# Side-chain replacements in a nanobody against a stress-response A/B barrel protein

The target was a bacterial stress-response A/B barrel domain-containing protein.

Target sequence: MLGHYVFFSLHDATPTAIKALIASAEALLAPQEGIVFFGIGPRTEDLNRAVNDTQFDVGLQIVFSDRTAHDRYQEVPDHLKFIEQNKENWSKIRVFDVDLPDHHLPSSKA

Starting nanobody, numbered sequentially along the chain: EVQLVESGGGLVQAGGSLRLSCVASGITLEGRYNAWYRQPPGNERDWVATIVRRATYYADSVKGRFTVSRDNAKNTLYLQMNSLEPEDTATYYCWDLEELIWGQGTLVTVSS

Folding the sequences together gives this model.
């Protein structure tokens, strides 16, 4: 598996702007094939110890089944559409990709 | 320091061709999401073309006339513009998603 983590810093970080980014990602990114886990949300504001990196507004977490799913996701039209809808409000993005062994997946769902 | 530098703009007659270049420094372009935009005089910046990995996408107004490509060995993004029309007159910018940076722009003027 591949973990793909993106942290957005926004020019306009109002609740309305954050909700718009989240809705766009849910509509355009979450349905993509090969996603094992999809999560997006605002930064948890009251978790702000010295070790907490607080220099972002929205965190996106995707786990892909494999590298092929990640690479396809980057090339699909809805990924381009997501970028075009939102990029003007991004002041910074940080991307972290990690190799994940399959045994870290939950072994069952119910 | 990360920079994108466009070149290759100029004056060209309608029906002519130009190739724009965007040379990157401080980053490696291979595999990245890179795009061309253009800003016609007195208008907003419009999307033209995108390359990400091996996929390319084009605005409807340029399909079949423009080709985006990348030379990884030269760390350079290209826009080949054929069959140019006066409506293609604009300042052309390259853009990098990961750094959220623009080049300075290169002016293309298409005369009738």
């Amino acid at each position: 598996m591949l973990g793909h983590y993106v942290f957005f810093s926004l020019h306009d970080a109002t609740p309305t702007a954050i909700k718009a980014l989240i809705a766009s990602a849910e509509a355009l990114l979450a349905p993509q094939e090969g996603i094992v886990f999809f999560g997006i949300g605002p930064r948890t504001e009251d978790l702000n110890r010295a070790v907490n990196d607080t220099q972002f507004d929205v965190g996106l977490q995707i786990v892909f089944s494999d590298r092929t799913a990640h690479d396809r996701y980057q090339e699909v039209p809805d990924h381009l559409k997501f970028i075009e809808q939102n990029k003007e409000n991004w002041s910074k993005i940080r991307v972290f990709d990690v190799d994940l062994p399959d045994h870290h997946l939950p072994s069952s769902k119910a | 320091e990360v920079q994108l530098v466009e070149s290759g703009g100029g004056l060209v007659q309608a029906g002519g061709s130009l190739r724009l270049s965007c040379v990157a420094s401080g980053i490696t372009l291979e595999g990245r999401y890179n795009a061309w935009y253009r800003q016609p005089p007195g208008n907003e910046r419009d999307w033209v073309a995108t390359i990400v990995r091996r996929a390319t996408y084009y605005a409807d107004s340029v399909k079949g006339r423009f080709t985006v490509s990348r030379d990884n060995a030269k760390n350079t993004l290209y826009l080949q513009m054929n069959s140019l029309e006066p409506e293609d007159t604009a300042t052309y910018y390259c853009w990098d998603l990961e750094e959220l940076i623009w080049g300075q722009g290169t002016l293309v003027t298409v005369s009738s």

Every structure and effect described here was computed, and none was measured.

## Step 1: V52K and E98Y

In the binder, V52 of CDR2 rested against the target's Q74, while E98 of CDR3 only grazed the target's I93. Following V52K and E98Y, predicted binding was greatly reduced. The complex could no longer be modelled with confidence, so no new contacts could be assigned. A long, charged lysine may have been hard to fit where a compact valine had sat, but this step alone could not separate the two replacements.

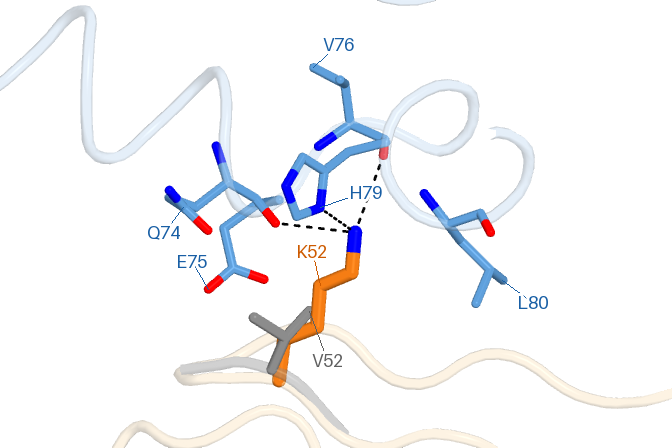
V52K is shown near the target's Q74, E75 and L80, with the old side chain in gray, the new one in orange and target residues in blue. Here and below, any dashes link polar atoms that lie close in one sampled model; the discussion ignores those that don't recur across predictions.

## Step 2: A55G

A55, in CDR2, lay against the target's E75. Within the binder, the A55G change sharply decreased predicted affinity, and no reliable bound arrangement emerged. Glycine lacks alanine's methyl group and gives the backbone more freedom, so the replacement may have both removed a small contact and loosened the loop.

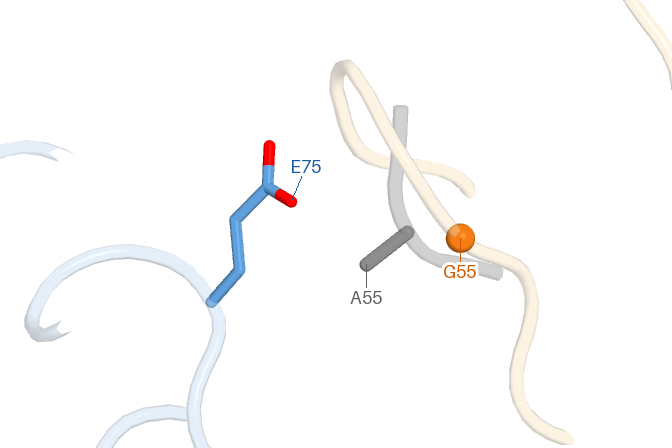
A55G is shown beside the target's E75.

## Step 3: R54H

The binder's R54, also in CDR2, made a backbone hydrogen bond with the target's E75. Under R54H, the computed affinity hardly moved, and the starting design remained the running best. H54 made the same bond. A contact made through the main chain can survive a change of side chain, and the arginine's charge apparently added little.

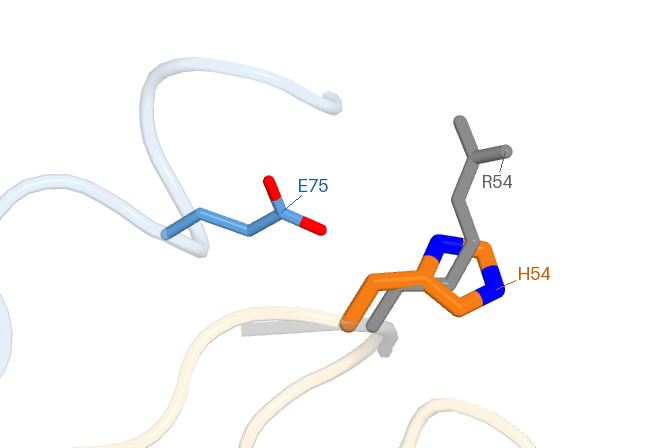
R54H is shown with the target's E75.

## Step 4: E98P

The binder's E98 had only a marginal contact with I93, on a strand of the target. The E98P variant was predicted to bind more strongly than the running best, and it was carried forward.

P98 sat properly against I93, and the neighbouring binder residues adjusted, with L100 gaining a contact to I93 and L97 losing one. An uncharged side chain probably suited this hydrophobic surface better than a carboxylate, which is costly to withdraw from water.

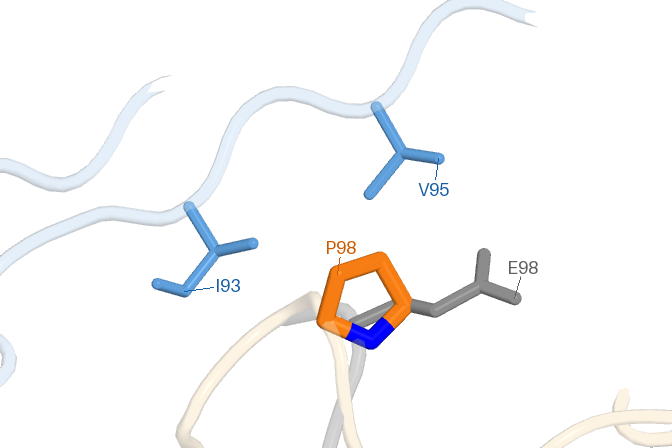
E98P is shown with the target's I93 and V95.

## Step 5: T50Y and Y57P

In CDR2, T50 touched the target's L80. The binder's Y57 lay across the target's P77 and L80 and formed a hydrogen bond with the backbone of E75. Following T50Y and Y57P, modelled binding was reduced, and the pair was dropped.

Both new residues touched L80, but P57 neither reached P77 nor made the hydrogen bond. Elsewhere, the binder's Y33 gained contacts with the target's Q74 and H79, its R53 moved away from the like-charged target residue R67, and its P98 left I93. Losing the aromatic cover over P77 may have been costly, as may the extra bulk at position 50; neither was tested alone.

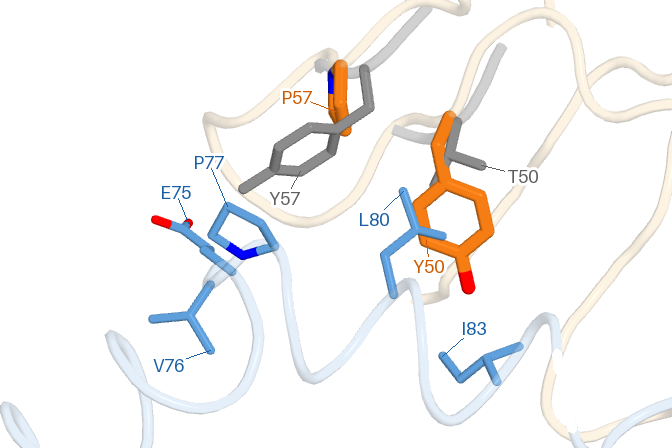
Y57P and T50Y are shown with the target's E75, P77, L80 and I83.

## Step 6: P98Y

The binder's P98 rested on the target's I93. The P98Y change left predicted affinity essentially unaltered, so proline stayed.

Y98 touched both I93 and V95 of the target, while the binder's L97 regained I93 and L100 lost it. Two very different uncharged rings thus served about equally, suggesting that proline's rigidity was not essential. This variant also differed from that of step 1 only in having valine at position 52, which pointed to V52K as the cause of the earlier loss.

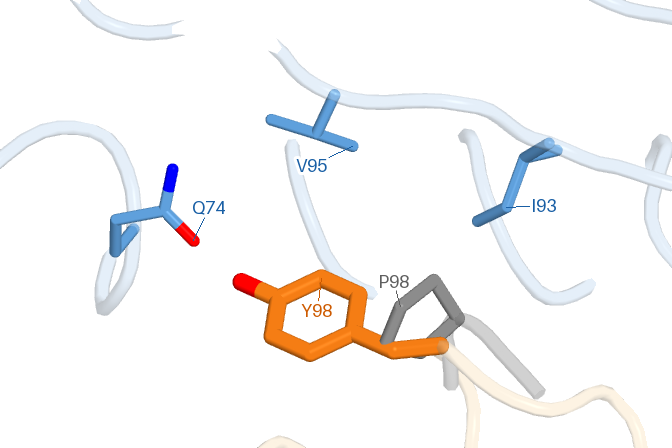
P98Y is shown with the target's Q74, I93 and V95.

## Step 7: T50H and L97V

The binder's T50 contacted the target's L80, and L97 in CDR3 lay against the target's I83 and W90. Under T50H and L97V, predicted affinity moved steeply downward, leaving no trustworthy model of the complex. The shorter valine may have fallen short of its hydrophobic partners, or histidine may have fitted poorly against L80. Both variants with a ring at position 50 had lost ground, but each carried a second replacement.

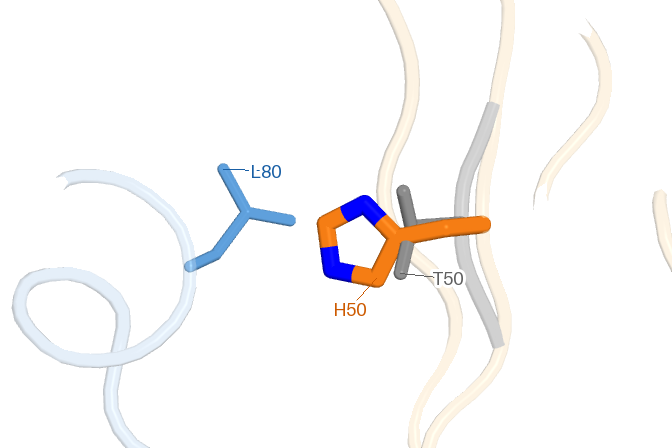
T50H is shown near the target's L80, with the variant laid onto the earlier design's pose.

## Step 8: R53P

R53 in CDR2 lay against D71 and E75, two acidic residues in a helical part of the target, and formed salt bridges with both. It also came close to the target's positively charged R67. The R53P variant was expected to bind far more weakly than the running best.

P53 made no salt bridges and only brushed E75. The loop's other contacts shifted too: the binder's V52 exchanged Q74 for E75, and A55 lost E75. In CDR3, L97 gained the target's I93 and L100 lost S91. The two salt bridges probably outweighed any repulsion from R67, although proline may also have distorted the loop.

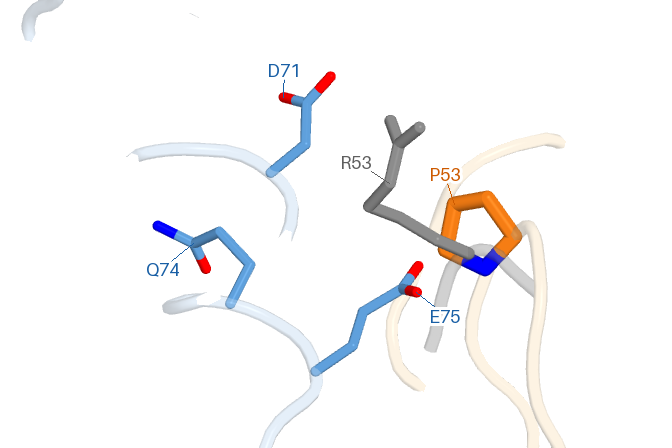
R53P is shown with the target's D71, Q74 and E75.

## Step 9: Y33R

Y33 in CDR1 packed against the target's L80 and I83 and hydrogen-bonded to its E84. Following Y33R, predicted binding was severely reduced, and the binder's placement became uncertain. Arginine could in principle have paired with E84, but its flexible, charged side chain was probably a poor substitute for a flat ring on two aliphatic residues.

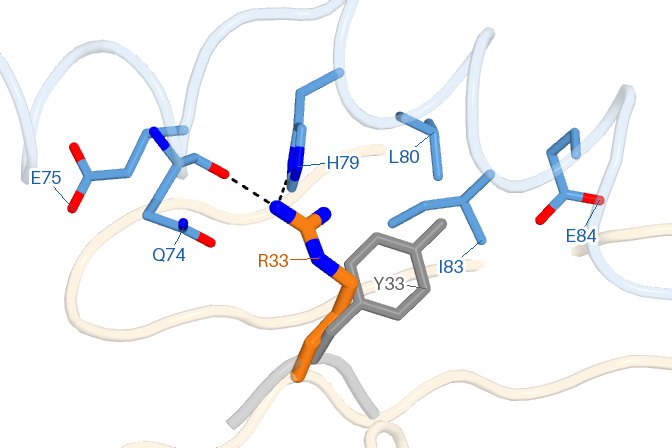
Y33R is shown among the target's Q74, H79, L80, I83 and E84.

## Step 10: P98K

In the running best, P98 still sat against the target's I93. The P98K change markedly decreased the binder's computed affinity.

K98 made only glancing contact with I93, though the binder's L97 regained that residue. Glutamate and lysine had now both engaged I93 poorly, whereas proline and tyrosine had packed against it. The likely inference was that this spot disfavored charge of either sign.

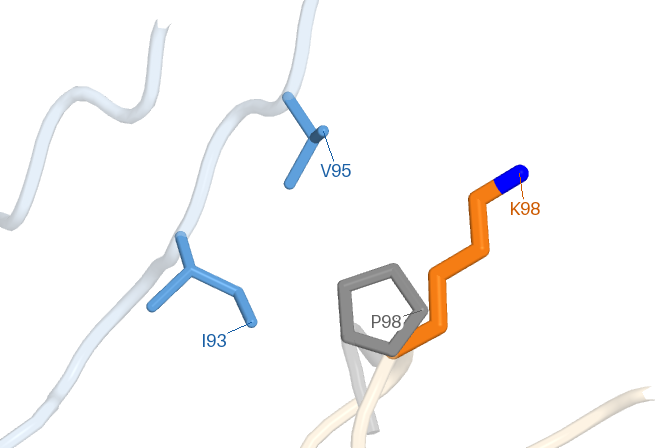
P98K is shown with the target's I93 and V95.

## Step 11: L97Y

The binder's L97 touched the target's I83 and W90. Under L97Y, predicted affinity moved upward, and the variant, which retained P98, became the running best.

Y97 kept both contacts and added I93. The binder's P98 now also reached the target's V95, while its framework residue Y37 stopped packing against E84. The larger aromatic side chain probably filled the hydrophobic space between the target's helix and strand more completely than leucine had.

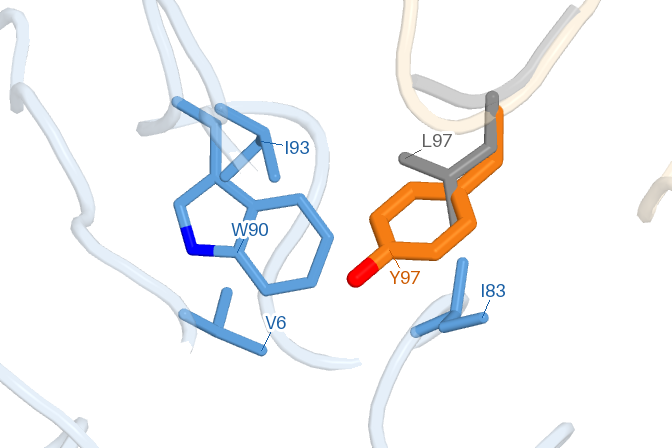
L97Y is shown with the target's V6, I83, W90 and I93.

## Step 12: R54H

With Y97 and P98 in place, the binder's R54 still made its backbone hydrogen bond with the target's E75. The R54H variant was predicted to bind on a par with the running best and was not adopted. The bond persisted, as in step 3, again suggesting that arginine and histidine were interchangeable here.

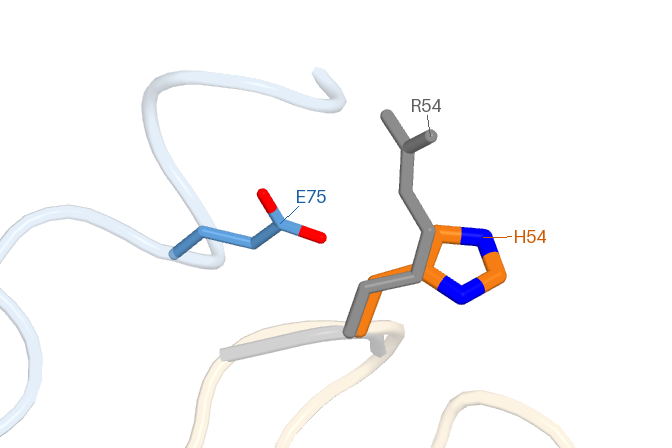
R54H is shown next to the target's E75.

## Step 13: R54W and P98V

The binder's R54 held the target's E75 through a backbone hydrogen bond, and P98 lay on the target's I93 and V95. Following R54W and P98V, modelled binding was greatly reduced, with no dependable structure for the complex.

The earlier contacts offered no clear explanation, since position 54 had accepted histidine and valine is uncharged. Tryptophan may have been too bulky, or the branched valine may have altered CDR3, but the two effects could not be separated.

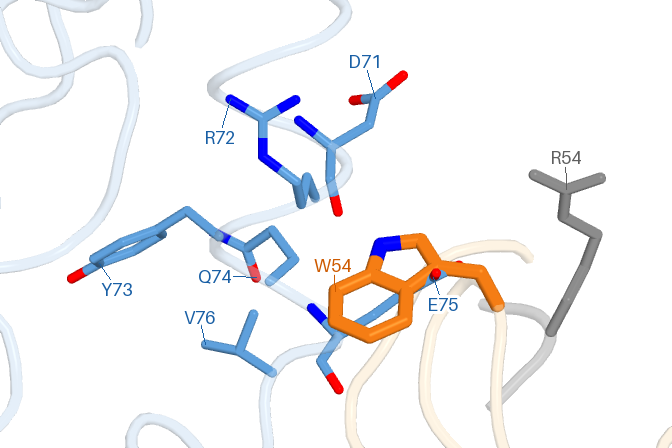
R54W is shown near the target's D71 to V76, with the variant laid onto the earlier design's pose.

## Step 14: R54H and Y57F

The binder's R54 made its backbone bond with the target's E75, while Y57 covered the target's P77 and L80 and hydrogen-bonded to the E75 backbone. Together, R54H and Y57F increased predicted affinity, and both were carried forward.

H54 preserved its bond. F57 kept the packing on P77 and L80 but lost the hydrogen bond, and the binder's Y37 regained its packing against E84. Because R54H alone had been neutral in the same background, the gain most likely came from Y57F. The ring seemed to be what mattered, and the hydroxyl's bond may not have repaid the cost of shedding water.

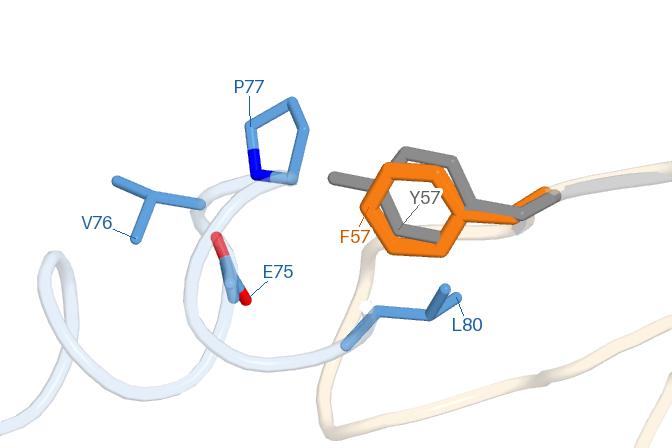
Y57F is shown with the target's E75, V76, P77 and L80.

## Step 15: Y97R

The binder's Y97 lay against the target's I83, W90 and I93. Under Y97R, computed affinity moved far downward, and no bound orientation could be assigned with confidence. Arginine is large, but it would have brought a charge into a hydrophobic site where leucine had served and tyrosine had done better. Size alone was apparently insufficient.

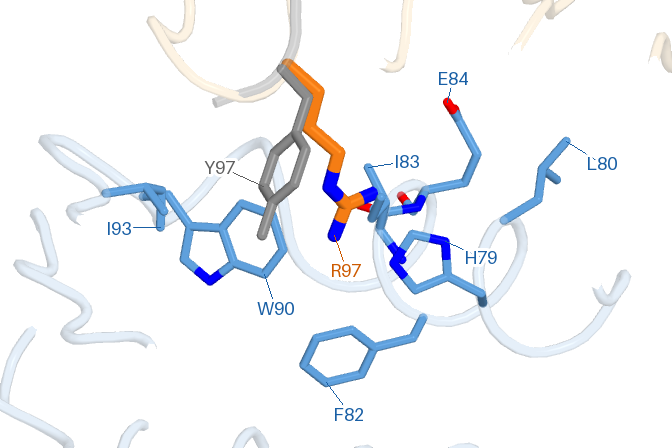
Y97R is shown among the target's L80, I83, W90 and I93, with the variant laid onto the earlier design's pose.

## Step 16: Y33I

The binder's Y33 still rested on the target's L80 and I83 and hydrogen-bonded to E84. The Y33I variant was expected to show much weaker binding than the running best.

I33 only skimmed the target's Q74, H79 and I83, and both the L80 contact and the hydrogen bond were gone. Taken with Y33R, this suggested that neither a polar nor a hydrophobic side chain was enough in itself, whereas tyrosine supplied a broad ring and a hydroxyl together.

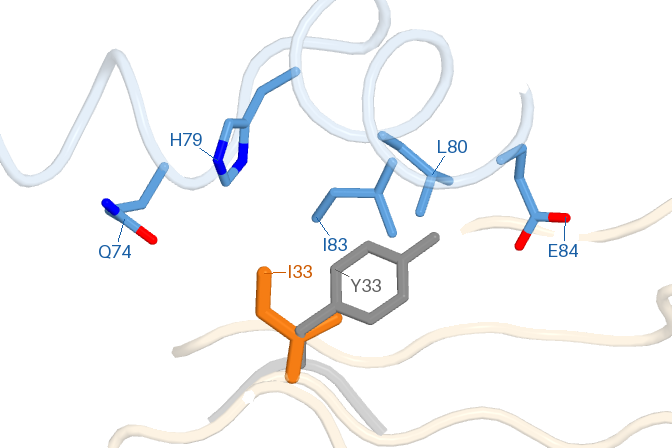
Y33I is shown with the target's Q74, H79, L80, I83 and E84.

## The resulting design

The best design overall came from step 14 and carried R54H, Y57F, L97Y and E98P. It was predicted to bind far better than the starting nanobody, and its interface was modelled with confidence.

Final sequence: EVQLVESGGGLVQAGGSLRLSCVASGITLEGRYNAWYRQPPGNERDWVATIVRHATFYADSVKGRFTVSRDNAKNTLYLQMNSLEPEDTATYYCWDYPELIWGQGTLVTVSS

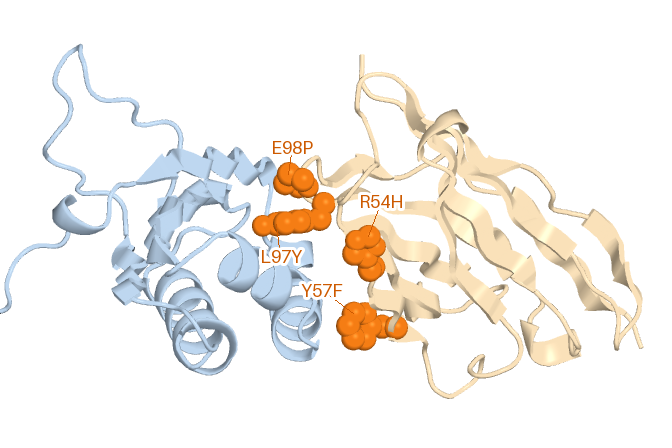
The whole final complex is shown with the target in pale blue, the binder in pale orange and the side chains that differ from the start as orange spheres.

## What the target asked of a binder

The predictions favored broad, uncharged side chains over the target's hydrophobic surface. Tyrosine at binder position 97 spanned I83, W90 and I93, and proline or tyrosine at 98 covered the strand residues I93 and V95. Phenylalanine at 57 suited P77 and L80, while tyrosine at 33 joined packing on L80 and I83 to a hydrogen bond with E84. The binder's Y37, W47, W95 and L100 extended the interface across the target's L80 to I93 region, but were never varied.

At the target's acidic D71 and E75, the predictions favored arginine at binder position 53, flanked by the compact V52 and A55. Position 54 bonded through its backbone and accepted arginine or histidine. Threonine remained the best-supported choice at 50, though its alternatives were tried only in paired replacements.

The predictions argued against charge at binder positions 52, 97 and 98, against arginine or isoleucine at 33, and against proline at 53 or glycine at 55. Positive charge was favored where it met the target's two carboxylates, and close-fitting rings where the surface was hydrophobic.